# Antibody Fv variants against Halalkalibacterium BH1707

Target, BH1707 protein: MNREDLEQLEKLTSQLRKQNNEAYHHYIHTVRGDESYEPDFYGQVKPFADSVKEKSDEWKPLALRYVKQYEPDYVYPLQVENTVENLEIISVQSFFPKTGKKRFVEMIKSIDFILEQLEEQVRVTRKGKAH

Starting Fv, with heavy (HC) and light (LC) chains each numbered sequentially: VH: EVQLVQSGAEVKKPGESLKISCKGSGYSFTNDWIGWVRQMPGKGLEWMGIIIPGKDFIRYSPSFQGQVTISADKSITTAYLQWSSLKASDTAMYYCARIEYDIYEFSLHWGQGTLVTVSS VL: DIVMTQTPLSSPVTLGQPASISCRSSQSLDDEDRASDLYWLQQRPGQPPRLLIYEVSSRFSGVPDRFSGSGAGTDFTLKISRVEAEDVGVYYCMQDVYNRLTFGGGTKVEIK

The predicted pose of the binder on its target:
Amino acid sequence: MNREDLEQLEKLTSQLRKQNNEAYHHYIHTVRGDESYEPDFYGQVKPFADSVKEKSDEWKPLALRYVKQYEPDYVYPLQVENTVENLEIISVQSFFPKTGKKRFVEMIKSIDFILEQLEEQVRVTRKGKAH
Amino acid sequence: EVQLVQSGAEVKKPGESLKISCKGSGYSFTNDWIGWVRQMPGKGLEWMGIIIPGKDFIRYSPSFQGQVTISADKSITTAYLQWSSLKASDTAMYYCARIEYDIYEFSLHWGQGTLVTVSS
Amino acid sequence: DIVMTQTPLSSPVTLGQPASISCRSSQSLDDEDRASDLYWLQQRPGQPPRLLIYEVSSRFSGVPDRFSGSGAGTDFTLKISRVEAEDVGVYYCMQDVYNRLTFGGGTKVEIK
Repeated sequence: MNREDLEQLEKLTSQLRKQNNEAYHHYIHTVRGDESYEPDFYGQVKPFADSVKEKSDEWKPLALRYVKQYEPDYVYPLQVENTVENLEIISVQSFFPKTGKKRFVEMIKSIDFILEQLEEQVRVTRKGKAH
Repeated sequence: EVQLVQSGAEVKKPGESLKISCKGSGYSFTNDWIGWVRQMPGKGLEWMGIIIPGKDFIRYSPSFQGQVTISADKSITTAYLQWSSLKASDTAMYYCARIEYDIYEFSLHWGQGTLVTVSS
Repeated sequence: DIVMTQTPLSSPVTLGQPASISCRSSQSLDDEDRASDLYWLQQRPGQPPRLLIYEVSSRFSGVPDRFSGSGAGTDFTLKISRVEAEDVGVYYCMQDVYNRLTFGGGTKVEIK
């Protein structure tokens, strides 16, 4: 992968990691913190979910190319595919009181683990190429 | 590292006002939960209310609604607990506590406490 | 609000022997729609409280493995496998449904 693709991959990985964290905190503090909370689908849910999907759709081919070329630790092609699927799920589920906490938090953790591992290893790969 | 530093001990008379503080450092002040907890002499812990400074969200325990005011100043990362007119029954230790919902580990950080003594 | 009831109120224990503290909630904490965590706190004499256990059974960083939490539904237990002198203090359970914290009444652990 060239320098620009690695740069974009790191950027998107960081952005998705931030969105995953935002979904976690929204669920924990706003949705579960207020028994009267009602989701605003067109004002909040859809814009957030669309933003996550847009980034994950761009991220996926770059992540798969990186994994194939560099064989990073702990990150395999199936996990990249699962991470995209899970991001799509949590980007919506984070807004609903009926979302089960245990399963939701497990998905959030699984997503963050893959994104953290990839972010760190891409950063190391970029340093090795930059100078 | 997270630190919560509370204002010093207070000796007051019934009817006086009081505002005590809890200054946070080593964390983001805006999205975290800051709670106030009362402990009367020889008694257990009672939560009084919470504030999420970044969301302008305040929730009081029913027992404390209308009895105290919780507020925050984001610019100096400080939360406050305030009485307009103290009673002798307000004599207690007051703790601030920060709840951090990290993805991997829940944590709960406590201030050192502020002893408030209200007596004639 | 959910009421948390602790037993016993006082637990005098011989040094090196186990202690067991019970906490009962007025409503189930395992409801999928209202799932709450159950926490255990320790307050040593003259100190602020500190977190021991979160999510029913997860030890907070730096908490010795002689502390263990268990339970489900409405019934929860904190166990100390071998009580040491530093374990003297008051122990509280806590729950956080809808960010409405409630504490148990406390259990004093002391060496007899």

All structures were computed, and every outcome comes from comparing predicted interfaces rather than from measurement.

## HC Arg59 and Tyr104

Step 1. HC p.Arg59Glu shifted predicted binding very unfavorably against the starting design, the initial reference. In CDR-H2, Arg59 had formed salt bridges with target Asp34 and Glu35 and a hydrogen bond to the target Gly33 backbone. The variant could not be placed reliably, but glutamate would plausibly be repelled by this acidic loop.

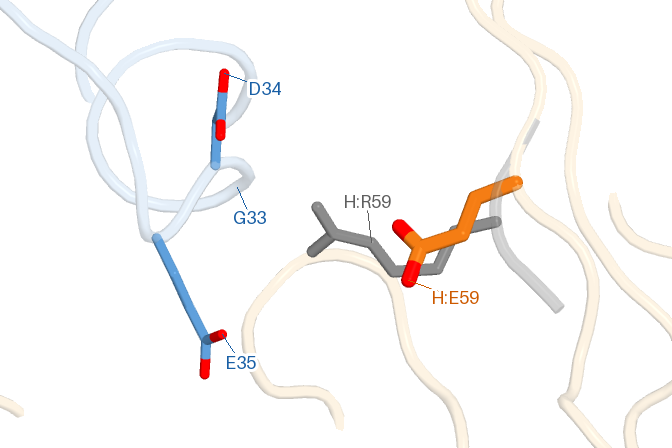
HC p.Arg59Glu, old side chain gray and new orange, with target Gly33, Asp34 and Glu35 in blue. These views use one predicted model apiece and draw its polar contacts as dashes; only those that persist from model to model count as bonds in the text.

Step 2. Predicted binding strength for HC p.Arg59His/p.Tyr104Leu was lower than for the reference. Besides replacing the arginine, the pair removed a CDR-H3 tyrosine that had rested against target Lys109 and hydrogen-bonded to target Asp112. No dependable model of the complex emerged, and either mutation could have been responsible.

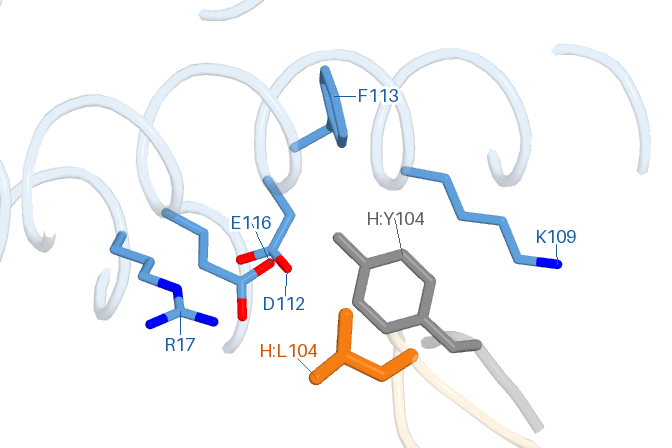
HC p.Tyr104Leu with target Lys109, Asp112 and Phe113.

## The LC along target residues 32–35

Step 3. LC p.Tyr98His versus the reference gave the predicted advantage to the variant, which became the new reference. Both rings lay against target Glu35 from CDR-L3, so the local contact did not explain the gain. Elsewhere, HC Asn31 met target His25, while LC Glu32 and Asp33 gained hydrogen bonds to target Arg32 and Lys101, respectively.

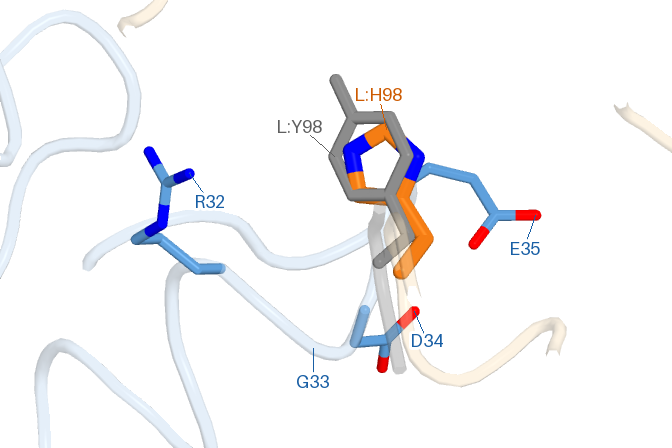
LC p.Tyr98His with target Arg32, Gly33, Asp34 and Glu35.

Step 4. Once LC p.Arg34Phe was introduced, the modelled interaction weakened. Despite their like charges, this CDR-L1 arginine had leaned on target Arg32 and hydrogen-bonded to its backbone. Phenylalanine only grazed that residue, and LC Glu32 also lost its bond to it. The arginine's contacts apparently outweighed any repulsion.

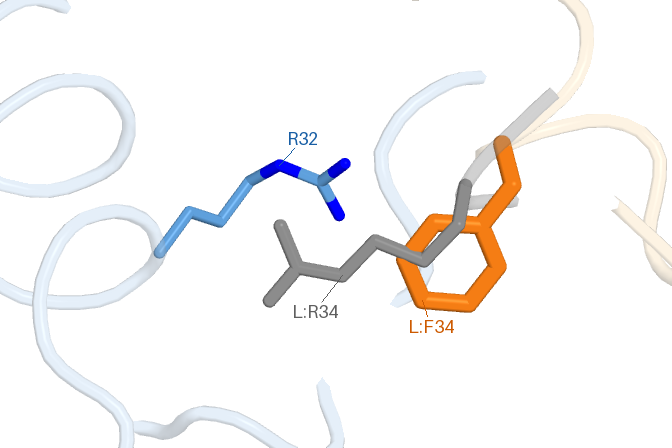
LC p.Arg34Phe beside target Arg32.

## HC position 104 and target Asp112

Step 5. The HC p.Tyr104Trp variant was predicted to bind better and became the reference. Tryptophan kept the contact with target Lys109 and the hydrogen bond to target Asp112, and also reached target Phe113. The indole probably suited this helix by combining a donor with a broader surface. Among other rearrangements, LC Asp31 gained bonds to target Arg32 and Lys101.

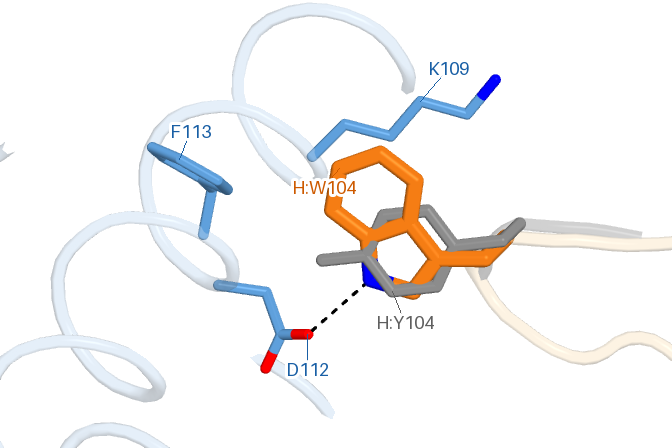
HC p.Tyr104Trp with target Lys109, Asp112 and Phe113.

Step 6. HC p.Trp104Phe, when placed in the reference, shifted computed binding sharply for the worse. Its position on the target was uncertain. Unlike tryptophan and tyrosine, however, phenylalanine has no side-chain donor for target Asp112, which suggests that an aromatic ring alone was insufficient.

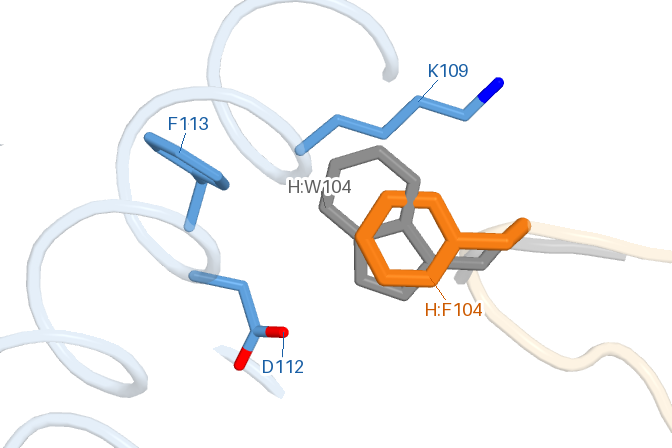
HC p.Trp104Phe with target Lys109, Asp112 and Phe113.

## Contacts with the target's helices

Step 7. Expected binding strength for HC p.Asp102Trp/LC p.Asp31Phe was far lower than for the reference. HC Asp102 had only brushed target Tyr24, whereas LC Asp31 had made a salt bridge with target Arg32 and a hydrogen bond to the target Lys101 backbone. Lost polar contacts or added bulk may have mattered, but no trustworthy structure resulted and neither mutation was tried alone.

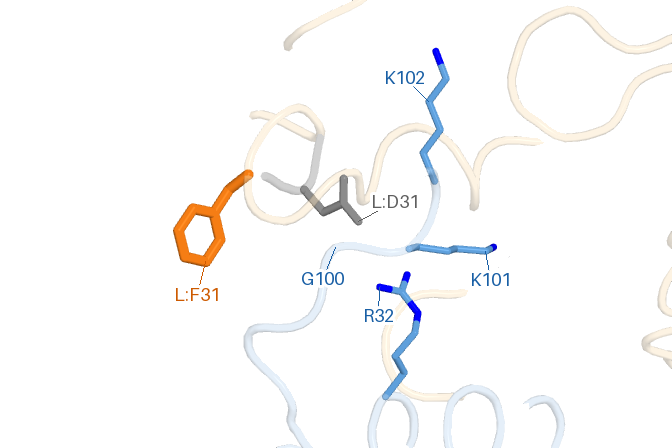
LC p.Asp31Phe, laid onto the earlier design's pose, with target Arg32, Gly100, Lys101 and Lys102.

Step 8. HC p.Ile52Leu/p.Ile103Val versus the reference left the predicted advantage with the reference. Leu52 in CDR-H2 made fuller contact with target His29. In CDR-H3, the shorter Val103 retained target Tyr24, Ile108 and Lys109 but no longer reached target Asn21 or Asp112. Looser packing there is a possible cause, although the pair did not isolate it.

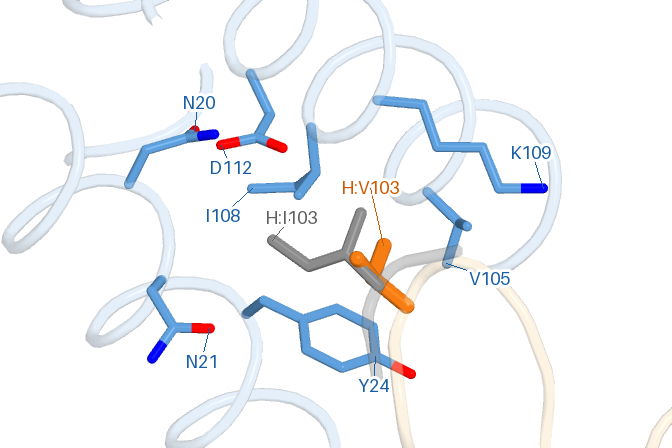
HC p.Ile103Val with target Asn21, Tyr24, Ile108, Lys109 and Asp112.

## CDR-L1 and CDR-L3

Step 9. Once LC p.Ala35Arg was introduced, the predicted interaction weakened. Alanine had made glancing contact with target Lys102, and arginine found no stable partner. Nearby, LC Asp31 lost its bonds to target Arg32 and Lys101, though LC Asp33 picked up the latter. A long cationic side chain may have fitted poorly beside this basic stretch.

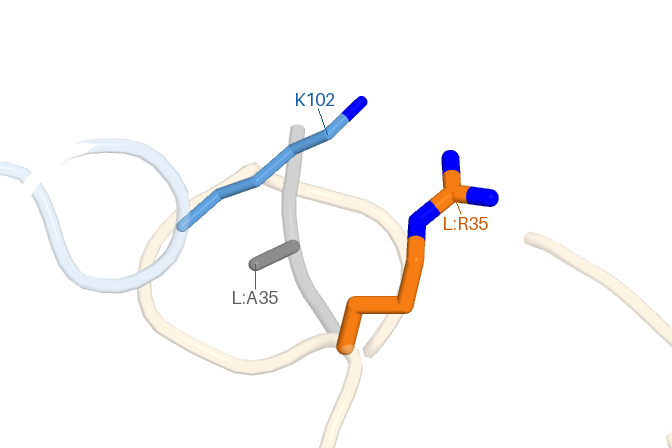
LC p.Ala35Arg beside target Lys102.

Step 10. The LC p.Asn99Leu variant was predicted to bind worse. Leucine still touched target Gly33 but could not reproduce asparagine's hydrogen bond to its backbone, so the amide probably mattered. Salt bridges from LC Asp33 to target Arg103 and from LC Glu55 to target Lys101 also disappeared.

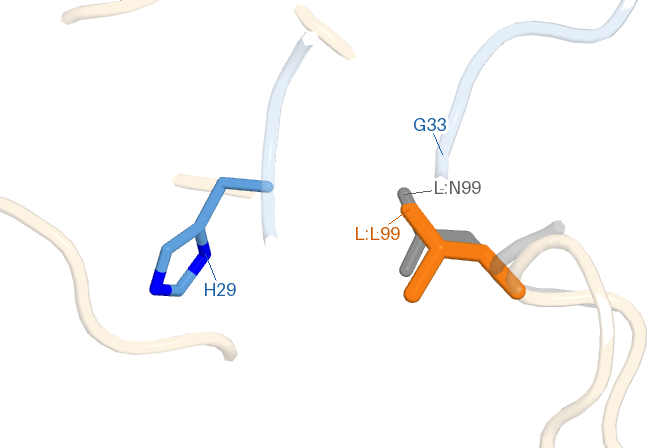
LC p.Asn99Leu with target His29 and Gly33.

## Around target His29

Step 11. HC p.Tyr101His/LC p.His98Tyr shifted predicted binding favorably, and both mutations entered the reference. HC His101 met the same target residues as tyrosine had: Tyr24, Ile28 and His29. The restored LC Tyr98 gave up a hydrogen bond to the target Arg32 backbone but spread across target Gly33, Asp34 and Glu35.

Elsewhere, HC Asp32 bonded to target His29 and LC Arg34 to the target Arg32 backbone, while LC Asp31 lost its bonds. Neither mutation can be credited alone, since the preference for histidine in step 3 may have depended on the surrounding sequence.

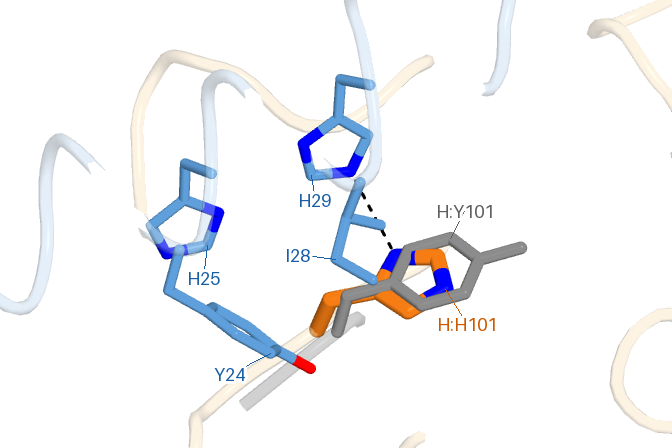
HC p.Tyr101His with target Tyr24, His25, Ile28 and His29.

Step 12. Modelled binding strength for HC p.Ile52Arg was lower than for the reference. Isoleucine had no consistent target contact, whereas arginine lay against target His29 and hydrogen-bonded to target Thr30. HC Trp33 replaced HC Asp32 as a partner of target His29, and LC Arg34 lost its backbone bond to target Arg32. The new contacts seemingly did not repay those displaced.

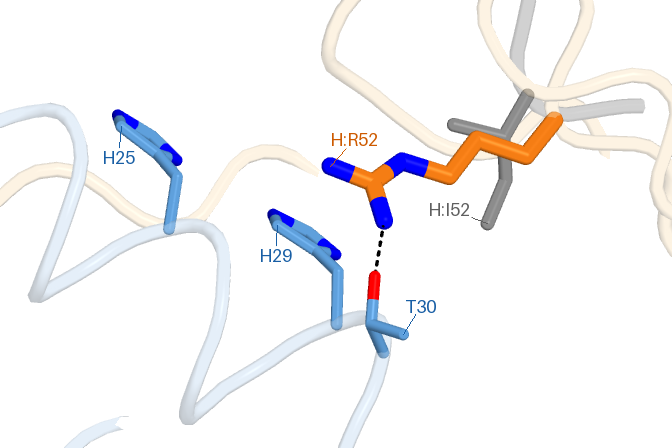
HC p.Ile52Arg with target His25, His29 and Thr30.

## Aromatic residues in CDR-H3 and CDR-L3

Step 13. HC p.Trp104Tyr versus the reference came out in favor of the reference for predicted binding. Tyrosine preserved the hydrogen bond to target Asp112 and the contact with target Lys109 but lost target Phe113. This mirrored step 5 and supported a role for the larger ring.

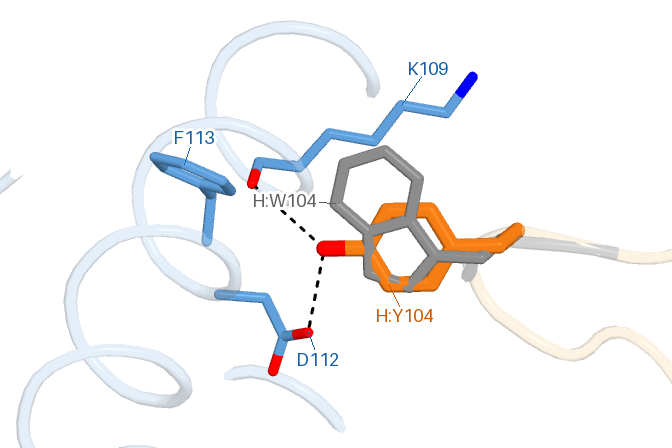
HC p.Trp104Tyr with target Lys109, Asp112 and Phe113.

Step 14. Once LC p.Tyr98Trp was introduced, the computed interaction persisted at about the same strength, and tyrosine was retained. Tryptophan covered target Gly33, Asp34 and Glu35 and extended to target Arg32. Tyrosine may already have supplied the useful coverage of this loop.

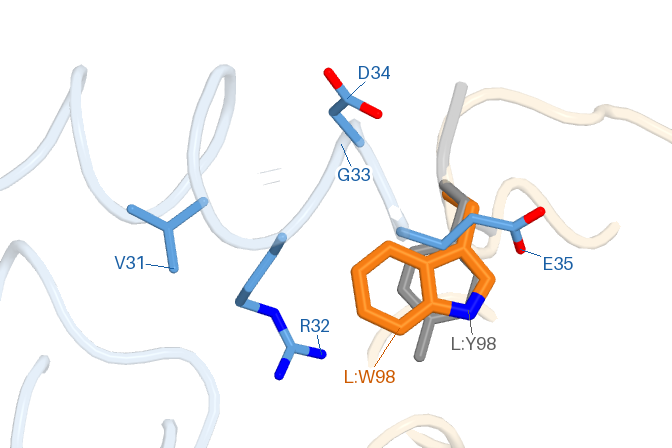
LC p.Tyr98Trp with target Arg32, Gly33, Asp34 and Glu35.

## HC Ile52 and LC Ser36

Step 15. The HC p.Ile52Arg/LC p.Ser36Thr variant was predicted to bind far worse. HC Arg52 again engaged target His29 and Thr30. LC Ser36 had touched and hydrogen-bonded to target Lys101, but threonine held no lasting contact. The drop exceeded that of step 12, suggesting an added cost from threonine, whose methyl group may have hindered placement of the hydroxyl.

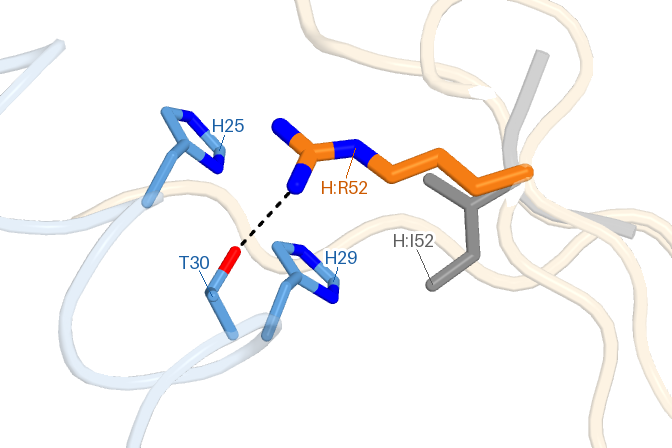
HC p.Ile52Arg in the double variant, with target His25, His29 and Thr30.

## CDR-H3 around target Tyr24

Step 16. HC p.Ile103Pro, when placed in the reference, caused a large unfavorable shift in predicted binding. Like valine, proline kept target Tyr24, Ile108 and Lys109 but lost target Asn21 and Asp112. Neighboring HC Trp104 also lost its bond to target Asp112 and its contact with target Phe113, perhaps because proline's constrained backbone reshaped the loop.

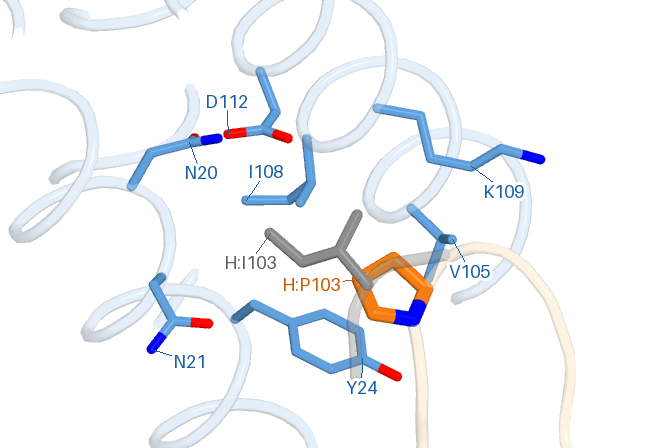
HC p.Ile103Pro with target Asn21, Tyr24, Ile108, Lys109 and Asp112.

Step 17. Predicted binding strength for HC p.His101Leu seemed level with the reference, which stayed unchanged. Leucine kept target Tyr24, Ile28 and His29 and added target His25, including a hydrogen bond from its own backbone. HC Asp32 meanwhile lost its hold on target His29, so gains and losses may have cancelled.

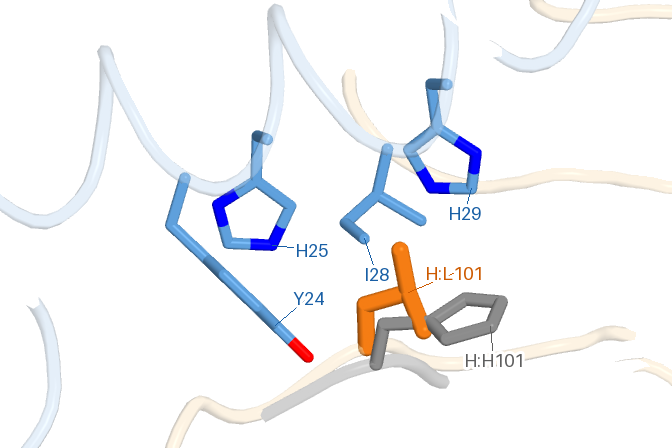
HC p.His101Leu with target Tyr24, His25, Ile28 and His29.

## The whole interface

The best design was the reference from step 11, carrying HC p.Tyr101His/p.Tyr104Trp, with LC position 98 back at its starting tyrosine. Its interface was modelled with confidence, and its predicted binding was far better than that of the starting Fv.

Final sequence: VH: EVQLVQSGAEVKKPGESLKISCKGSGYSFTNDWIGWVRQMPGKGLEWMGIIIPGKDFIRYSPSFQGQVTISADKSITTAYLQWSSLKASDTAMYYCARIEHDIWEFSLHWGQGTLVTVSS VL: DIVMTQTPLSSPVTLGQPASISCRSSQSLDDEDRASDLYWLQQRPGQPPRLLIYEVSSRFSGVPDRFSGSGAGTDFTLKISRVEAEDVGVYYCMQDVYNRLTFGGGTKVEIK

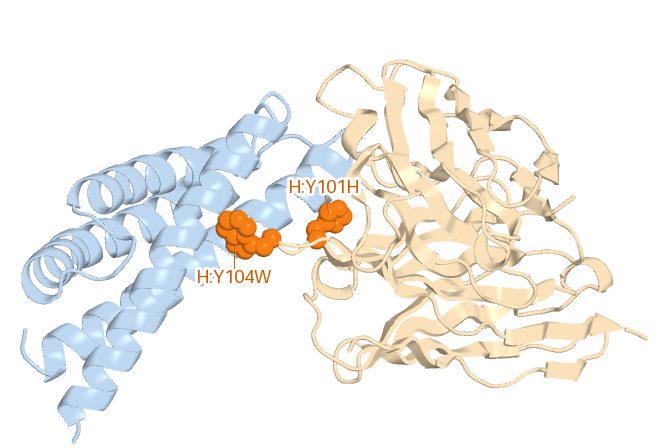
The final complex, target pale blue and binder pale orange, with side chains that differ from the start as orange spheres.

On the target's helices, the predictions favored a closely fitting CDR-H3. HC position 104 did best with tryptophan, a broad ring that could also donate a hydrogen bond to target Asp112. HC position 103 favored isoleucine, whose hydrophobic side chain spanned both helices, while HC position 101 accepted histidine or leucine.

Along target residues 32–35, the favored arrangement had a cation at HC Arg59, hydrogen-bonding side chains at LC Arg34 and Asn99, and an aromatic ring at LC position 98. LC Arg100 and Asp37 supplied salt bridges but were never varied. Beside target Lys101 and Lys102, small residues were preferred at LC Ala35 and Ser36.

The predictions argued against an acid at HC 59, proline at HC 103, a ring without a donor at HC 104, and arginine at HC 52 or LC 35. They also disfavored hydrophobic replacements for the LC side chains that bonded to the target's backbone.